Designing a minibinder against a DUF192 domain

The target is a DUF192 domain-containing protein from Comamonadaceae, possibly just one domain of it.

Target sequence: MNLPRLILTLAESRIEALVARSEEDREQGLMECRSLGPDEGMLFVQDEAKEACFWMKDTPLDLSVAFIDEQGRILNVEDMEADSLESKCAAGPARYVLEMRLGWFGEHGIRAGDTIEGLPPLEGVTPPASPAAAA

Starting binder, 84 residues: SMNELKLEFLDFLGGRLLSPKKFAKKFDALFKELRESDDVDEKEEIFEEILDLVKEHVKEKVSEEEFDEFEEEARELFYEILAQ

Here is the predicted structure of the unmutated complex.
């Protein structure tokens, strides 16, 4: 199953993120993924803003995770070691979750309070599977 | 190990994302207690607490029959781990 991709801008840095909107895609995430490019990530789009926790079940990558509110503001950033079962949780109601390789946010000077541009619109209906809608 | 048991519960719960935060924190804390306990009777009590927590968490999404099937599998694994 091909996930749509988006370009996101964080301060002066650009990344390419796979977008997981459906419950099935969010549950899969990066499980069994063995590599990411240096500026590649995955963006989870939640159905509603909520405090959620993540585990690294079947995820053989070391990741950093940013929890992001409805306004595109980073709430907190957490580091998660490969296959760790220690959960990491949003510091408040997060509508988006962005996973990047371990250390990416710190290396680019990005921290809680910073704003992300290019986030997909917040819709309550099934998103269209159109390439023209990605960007 | 009890990490294998935790993974089985995470598979049942649907992967890497769990809400609400209060459930996730209690779930992690109970598995920590389960790993750190040296007493089989205490481990059994903690395991029952985990089952109760998960059952309450999934009650509106998972039928009682589906939970009972999972519970049977989880108990089998739990006692296999204790026997090691």
């Amino acid at each position: 199953m091909n996930l749509p991709r988006l370009i996101l801008t964080l301060a002066e840095s650009r990344i390419e993120a796979l977008v997981a909107r459906s419950e099935e895609d969010r549950e899969q995430g990066l499980m069994e993924c063995r590599s990411l490019g240096p500026d590649e990530g995955m963006l989870f789009v939640q159905d509603e803003a909520k405090e959620a926790c993540f585990w690294m079940k079947d995820t053989p990558l070391d990741l950093s995770v940013a929890f992001i509110d409805e306004q595109g503001r980073i709430l907190n950033v957490e580091d998660m070691e490969a296959d760790s079962l220690e959960s990491k949780c949003a510091a408040g109601p997060a509508r988006y979750v962005l996973e990047m390789r371990l250390g990416w946010f710190g290396e680019h000077g990005i921290r809680a309070g910073d704003t992300i541009e290019g986030l997909p619109p917040l819709e309550g209906v099934t998103p269209p599977a159109s390439p023209a809608a990605a960007a | 190990s009890m990490n294998e048991l935790k993974l089985e519960f995470l598979d049942f719960l649907g992967g890497r994302l769990l809400s609400p935060k209060k459930f996730a924190k209690k779930f992690d804390a109970l598995f920590k207690e389960l790993r750190e306990s040296d007493d089989v009777d205490e481990k059994e009590e903690i395991f029952e607490e985990i089952l109760d927590l998960v059952k309450e968490h999934v009650k509106e999404k998972v039928s009682e029959e589906e939970f009972d099937e999972f519970e049977e599998e989880a108990r089998e694994l739990f006692y296999e781990i204790l026997a090691q």

The site consists mostly of target loops, including Lys50 to Lys57 and Leu85 to Ala90, with helix and strand residues alongside. Each variant is compared with the baseline, the best design so far, and all mutations are in the binder. Every structure and binding effect here is computed by a prediction model, and none is measured.

Problem: Binder Lys6, in the first helix, touches target Leu85 and hydrogen-bonds to its backbone. Binder Asp28, in the second, hydrogen-bonds to target Trp55 and Ser87. What do K6D and D28N do?

Solution: The variant comes out behind in the prediction, with no reliable placement on the target. A short, acidic Asp6 may be unable to replace lysine's hydrogen bond, but either mutation could be responsible.

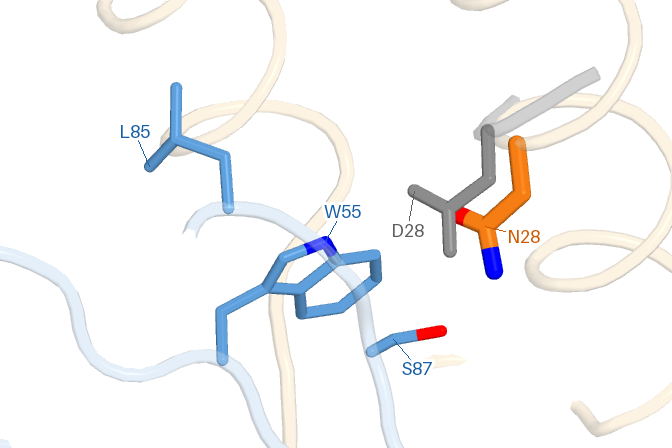
D28N laid onto the baseline's pose near target Trp55, Leu85 and Ser87, with the old side chain gray, the new one orange and target residues blue. The close-ups each come from a single predicted structure, whose polar contacts are dashed; a bond that most other predictions lack is treated as absent in the text.

Problem: Binder Lys21, in the second helix, forms a salt bridge with target Glu51 and lies against Cys53 and Cys89. How does K21E fare?

Solution: It is less likely to bind, by the model, which finds no convincing pose. Reversing the charge probably turns attraction to Glu51 into repulsion.

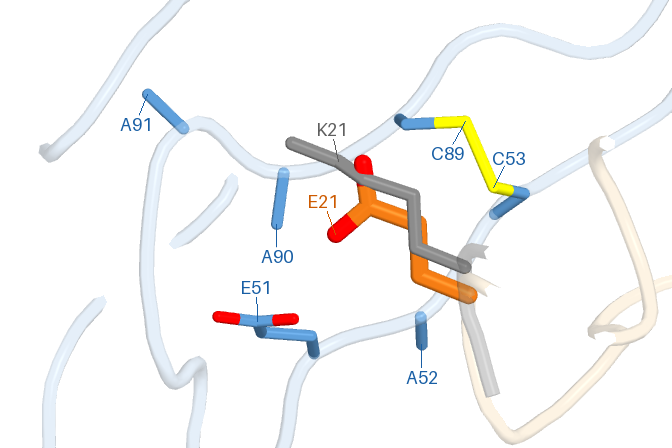
K21E near target Glu51, Cys53 and Cys89.

Problem: Binder Lys6 touches target Leu85, while binder Leu10 and Ala24 meet target Trp55. Binder Arg16, in the loop after the first helix, hydrogen-bonds to target Trp55 and Thr59 and pairs with Glu99. What follows from K6Y, L10W, R16L and A24V?

Solution: The variant scores below the baseline, and its pose is uncertain. Added bulk or lost polar contacts could explain this, but the four effects cannot be separated.

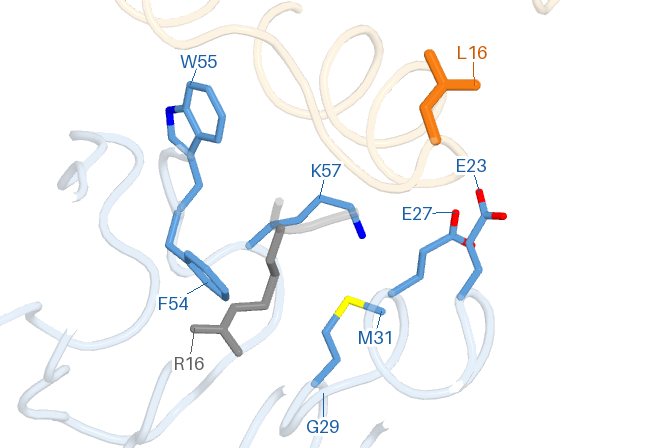
R16L laid onto the baseline's pose near target Met31, Phe54 and Trp55.

Problem: Binder Leu17, in the loop, rests on target Phe54, while binder Glu56 has no lasting target contact. Do L17Q and E56D matter?

Solution: The prediction is essentially unchanged. Gln17 keeps the Phe54 contact and adds a hydrogen bond to target Gln46. Binder Gly15 gains a backbone hydrogen bond to target Trp55, but binder Phe27 loses touch with that residue, so gains and losses may cancel.

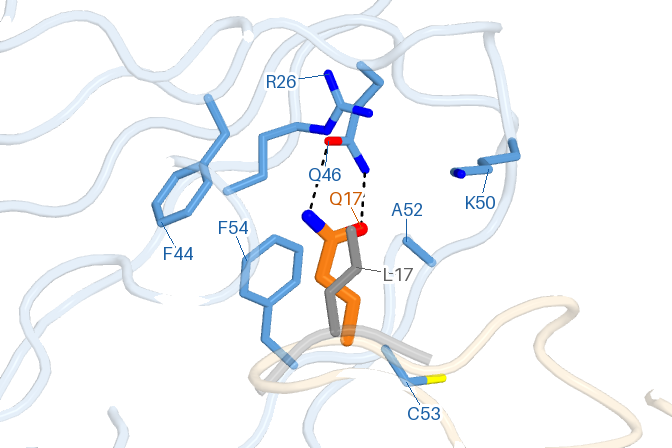
L17Q near target Gln46 and Phe54.

Problem: Binder Leu10 lies against target Trp55 and Lys57, and binder Pro20 grazes target Glu51. What about L10Y with P20R?

Solution: The pair comes out behind in the prediction and has no trustworthy pose. Tyrosine may crowd Trp55, or losing proline may loosen the loop.

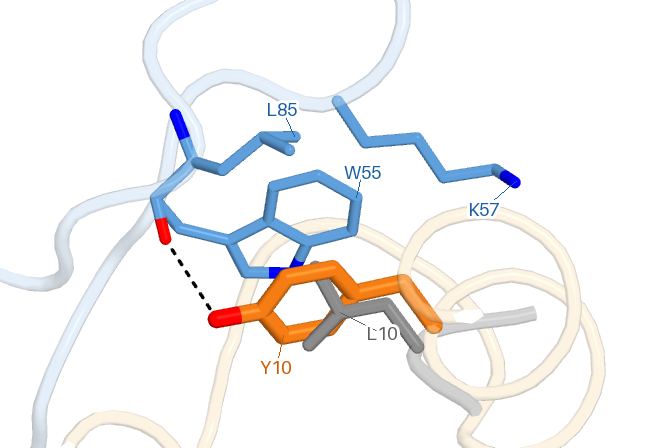
L10Y near target Trp55, Lys57 and Leu85.

Problem: Binder Leu17 rests on target Phe54, and its loop neighbor Ser19 only brushes target Lys50 to Ala52. How do L17Q and S19N fare together?

Solution: The variant is predicted to bind more tightly and becomes the baseline. Gln17 again reaches target Gln46, and Asn19 hydrogen-bonds to the backbone of target Cys53. Binder Lys6 also gains a salt bridge with target Glu86. Amides plausibly suit these exposed polar groups. Since L17Q brought no gain alongside E56D, Asn19 may be what helps, though it is not tested alone.

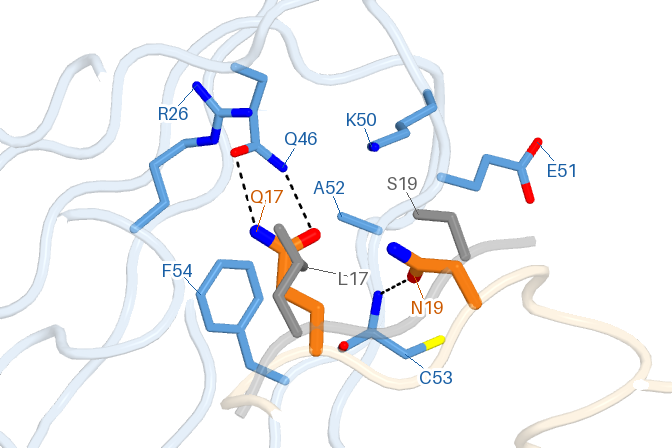
L17Q and S19N near target Gln46, Cys53 and Phe54.

Problem: Binder Arg16 touches target Met31 and Phe54, hydrogen-bonds to the Trp55 backbone and pairs with Glu99. What does reversing its charge with R16D do?

Solution: The variant scores level with the baseline, which stays. Asp16 hydrogen-bonds to the backbone of target Lys57 but sits near the like-charged Glu99. Binder Gln17 loses its contacts, while binder Leu18 trades its backbone bond to target Cys53 for contacts with Gln46 and Ala52. The loop seems able to compensate by rearranging.

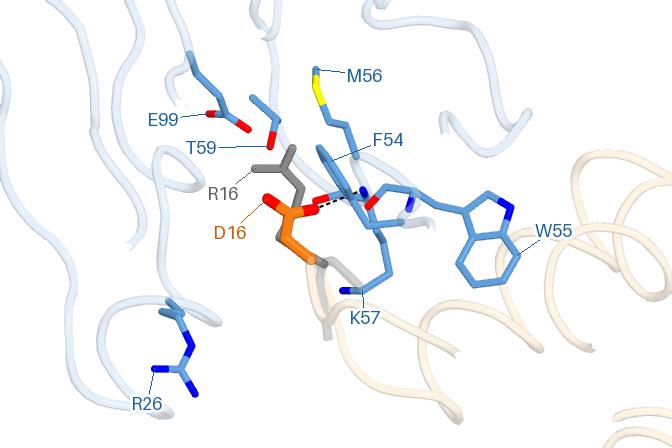
R16D near target Trp55, Lys57 and Glu99.

Problem: Binder Leu10 touches target Trp55 and Leu85, binder Gln17 bonds to target Gln46, and binder Arg35 pairs with target Glu86. Binder Glu73 makes no stable contact. What comes of L10I, Q17E, R35F and E73R?

Solution: This variant falls far behind in the prediction, without a dependable pose. Branching at position 10 or a charge at 17 may fit poorly, but no single cause is established.

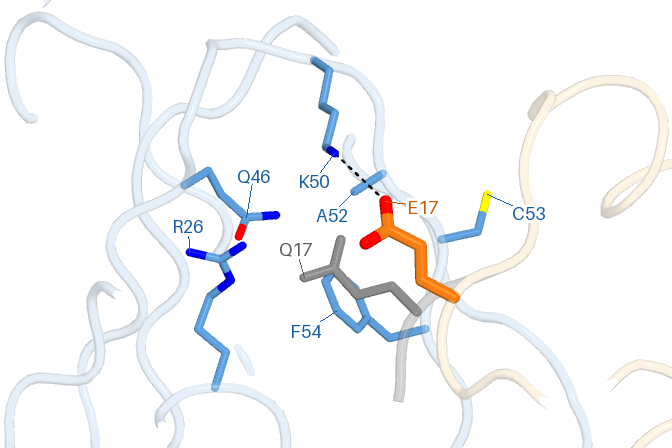
Q17E near target Gln46 and Phe54.

Problem: Binder Leu7, in the first helix, touches target Trp55 and Leu85. Binder Ala24, in the second, sits against target Cys53. How do L7A and A24I fare?

Solution: Binding is predicted to be weaker, and the model cannot place the binder with confidence. Alanine may leave a hydrophobic gap, while isoleucine may overfill a snug spot.

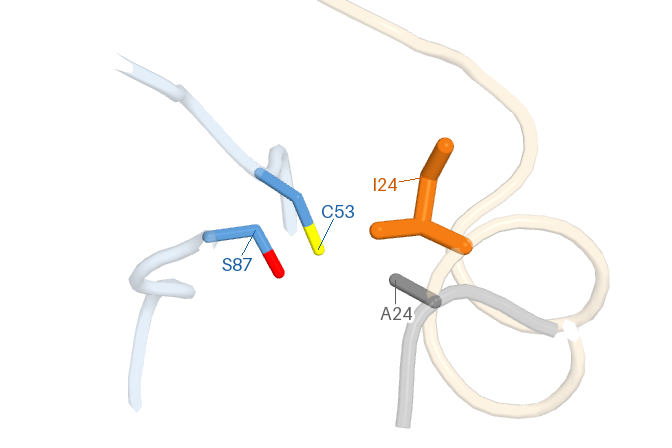
A24I near target Cys53 and Ser87.

Problem: Binder Asn3, early in the first helix, touches target Leu85. Does N3M make a difference?

Solution: The model rates it about the same, so Asn3 stays. Met3 also touches Leu85, and binder Lys6 loses its salt bridge with target Glu86. A more hydrophobic side chain apparently offers little here.

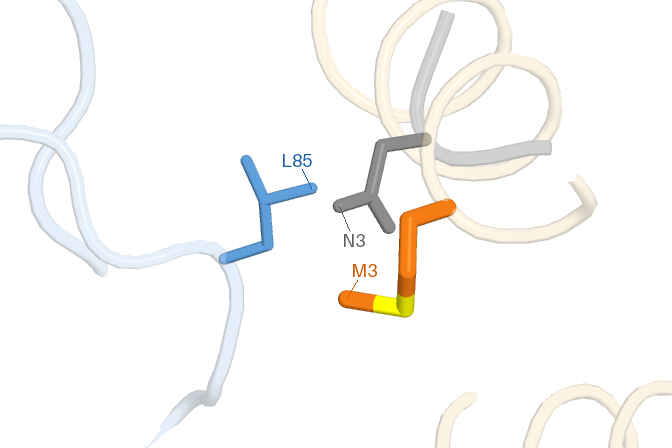
N3M near target Leu85.

Problem: Binder Asn3 and Lys6 both touch target Leu85, and Lys6 also bonds to its backbone and pairs with Glu86. What happens with N3R and K6I?

Solution: The variant is much less likely to bind, by the model, and no clear pose emerges. Isoleucine cannot make either of lysine's polar contacts, a plausible cause, although Arg3 may contribute.

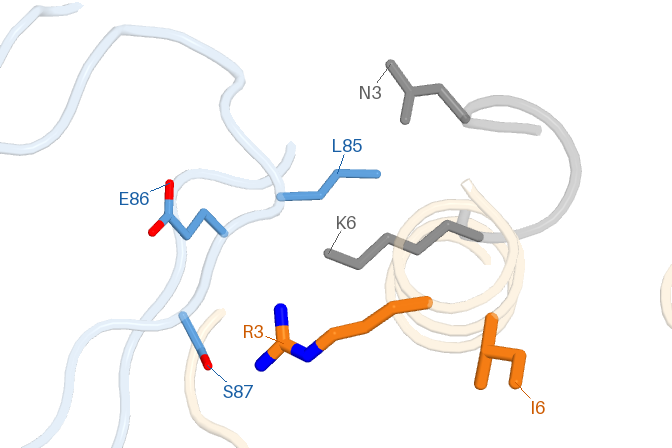
K6I and N3R near target Leu85, Glu86 and Ser87.

Problem: Binder Asp11, in the first helix, now makes only glancing contact with target Lys57. What does D11H do?

Solution: It comes out ahead in the prediction and is carried forward. His11 lies against Lys57. The ring probably offers more surface, and it removes a negative charge that sat near target Asp58 in the starting design.

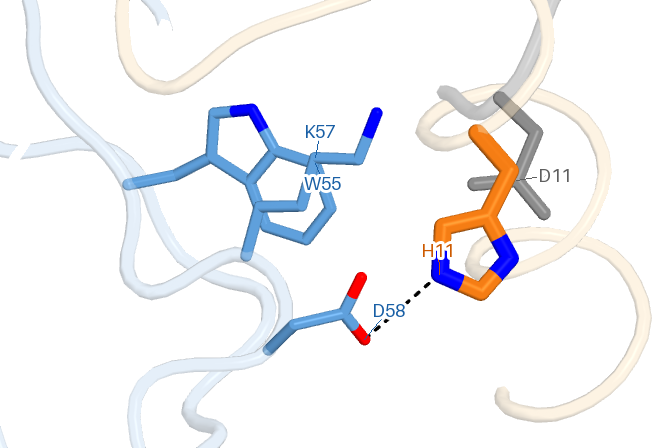
D11H near target Trp55, Lys57 and Asp58.

Problem: Binder Leu10 touches target Trp55 and Leu85. Binder Gln17, Asn19 and Asp28 hydrogen-bond to target Gln46, Cys53 and Ser87, respectively. How do L10M, Q17N, N19H and D28S fare?

Solution: The variant scores far below the baseline and lacks a credible pose. Hydrogen bonds depend on reach and angle, so changing several polar side chains may break them together.

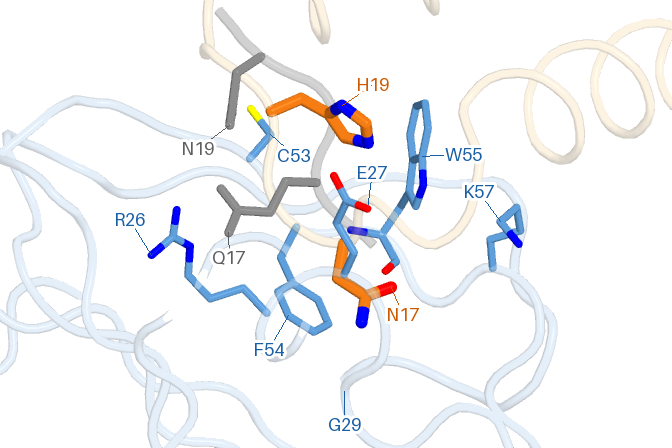
Q17N and N19H near target Cys53, Phe54 and Trp55.

Problem: Binder Asn3 touches target Leu85, and binder Leu18 bonds backbone to backbone with target Cys53. Binder Phe12 and Pro20 have no persistent target contact. What do N3D, F12I, L18V and P20D produce?

Solution: The variant is predicted to bind much more tightly, and all four mutations enter the baseline. Val18 keeps the backbone bond and lies against target Trp55. Asp3 still touches Leu85, Asp20 skims target Glu51, and Ile12 makes no lasting contact. Binder Leu7 and Leu10 gain contact with target Lys57 while losing Trp55 and Leu85, respectively. Binder Arg16 gains a hydrogen bond to target Thr59, and binder Lys6 loses its salt bridge.

Valine favors an extended backbone and might steady the loop's pairing with the target. The contacts do not fully explain so large a gain, however, and no mutation can be credited alone.

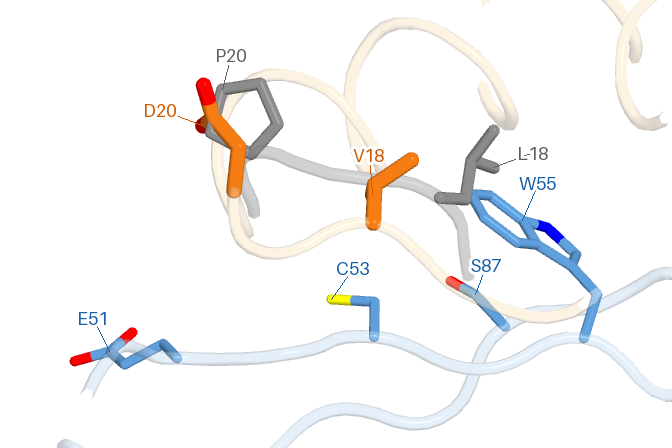
L18V and P20D near target Glu51, Cys53 and Trp55.

Problem: Binder Arg35, in the second helix, forms a salt bridge with target Glu86. What is the effect of R35A?

Solution: Predicted binding hardly moves, and the baseline stays. Ala35 makes no regular target contact, suggesting that the bridge contributes little.

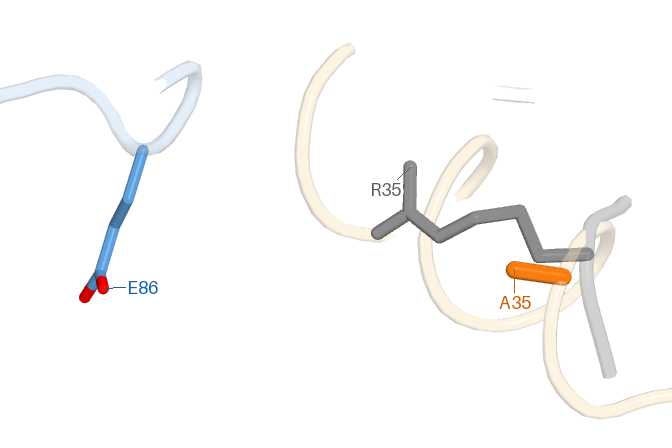
R35A near target Glu86.

Problem: Binder Leu7 and Leu10 together cover target Trp55, Lys57 and Leu85. Binder Arg16 pairs with target Glu99, and binder Gln17 bonds to target Gln46. What about L7D, L10M, R16E and Q17K?

Solution: The variant comes out far behind in the prediction, with its placement unresolved. Asp7 puts a charge where leucine made hydrophobic contact, which may be costly. Glu16 could repel Glu99, but the tolerated R16D argues against blaming that charge alone.

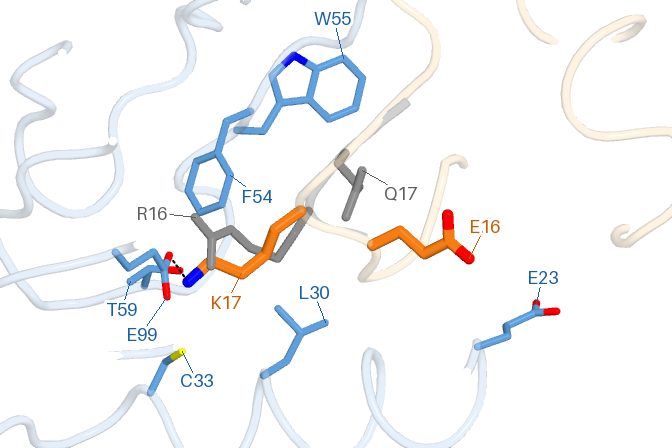
R16E and Q17K near target Phe54, Trp55 and Glu99.

Problem: Binder Arg35 pairs with target Glu86, while binder Lys43, in the third helix, has no sustained target contact. How do R35A and K43A fare together?

Solution: They score about even with the baseline and are not kept. Neither alanine engages the target, and binder Arg16 loses contact with target Phe54. Both replaced side chains appear dispensable.

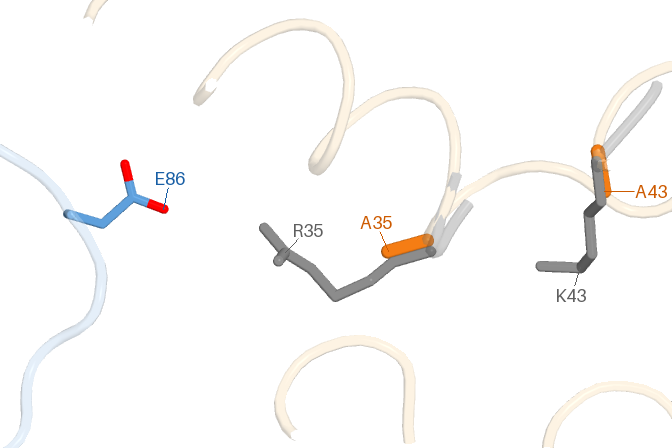
R35A and K43A, with target Glu86 drawn.

The best design overall carries N3D, D11H, F12I, L17Q, L18V, S19N and P20D. It is predicted to bind much more tightly than the start, with a confidently modelled interface.

Final sequence: SMDELKLEFLHILGGRQVNDKKFAKKFDALFKELRESDDVDEKEEIFEEILDLVKEHVKEKVSEEEFDEFEEEARELFYEILAQ

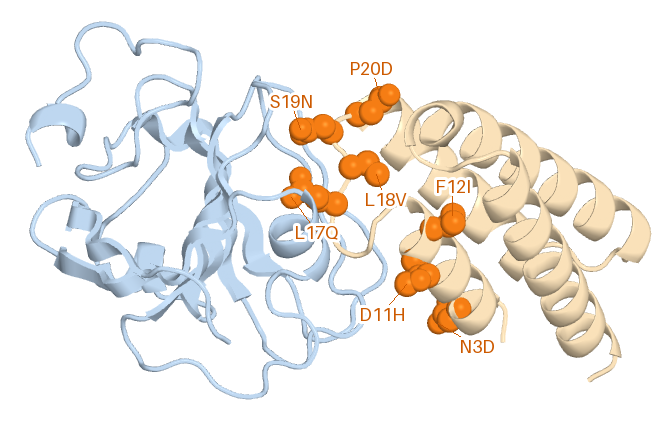
The final complex, with the target pale blue, the binder pale orange and side chains that differ from the start as orange spheres.

The predictions favor a binder whose residues 16, 18 and 21 pair with the backbone of target Trp55, Cys53 and Glu51. Around Trp55, Lys57 and Leu85, they favor hydrophobic Leu7, Leu10 and Val18, with a small Ala24 against Cys53. The best design's polar contacts include Lys6 to the Leu85 backbone, Arg16 to Thr59 and Glu99, Gln17 to Gln46, and Asp28 to Trp55 and Ser87. Asn19 belongs to a favored pair, and histidine is preferred over aspartate at 11, although neither Asn19's hydrogen bond nor His11's contact persists in the final model.

Binder positions 3, 16 and 35 tolerate some change. The clearest thing to avoid is an acid at 21, facing target Glu51. The predictions also disfavor variants that replace Lys6, Leu7, Leu10 or Asp28, or enlarge Ala24, though those warnings all come from mutations made in combination.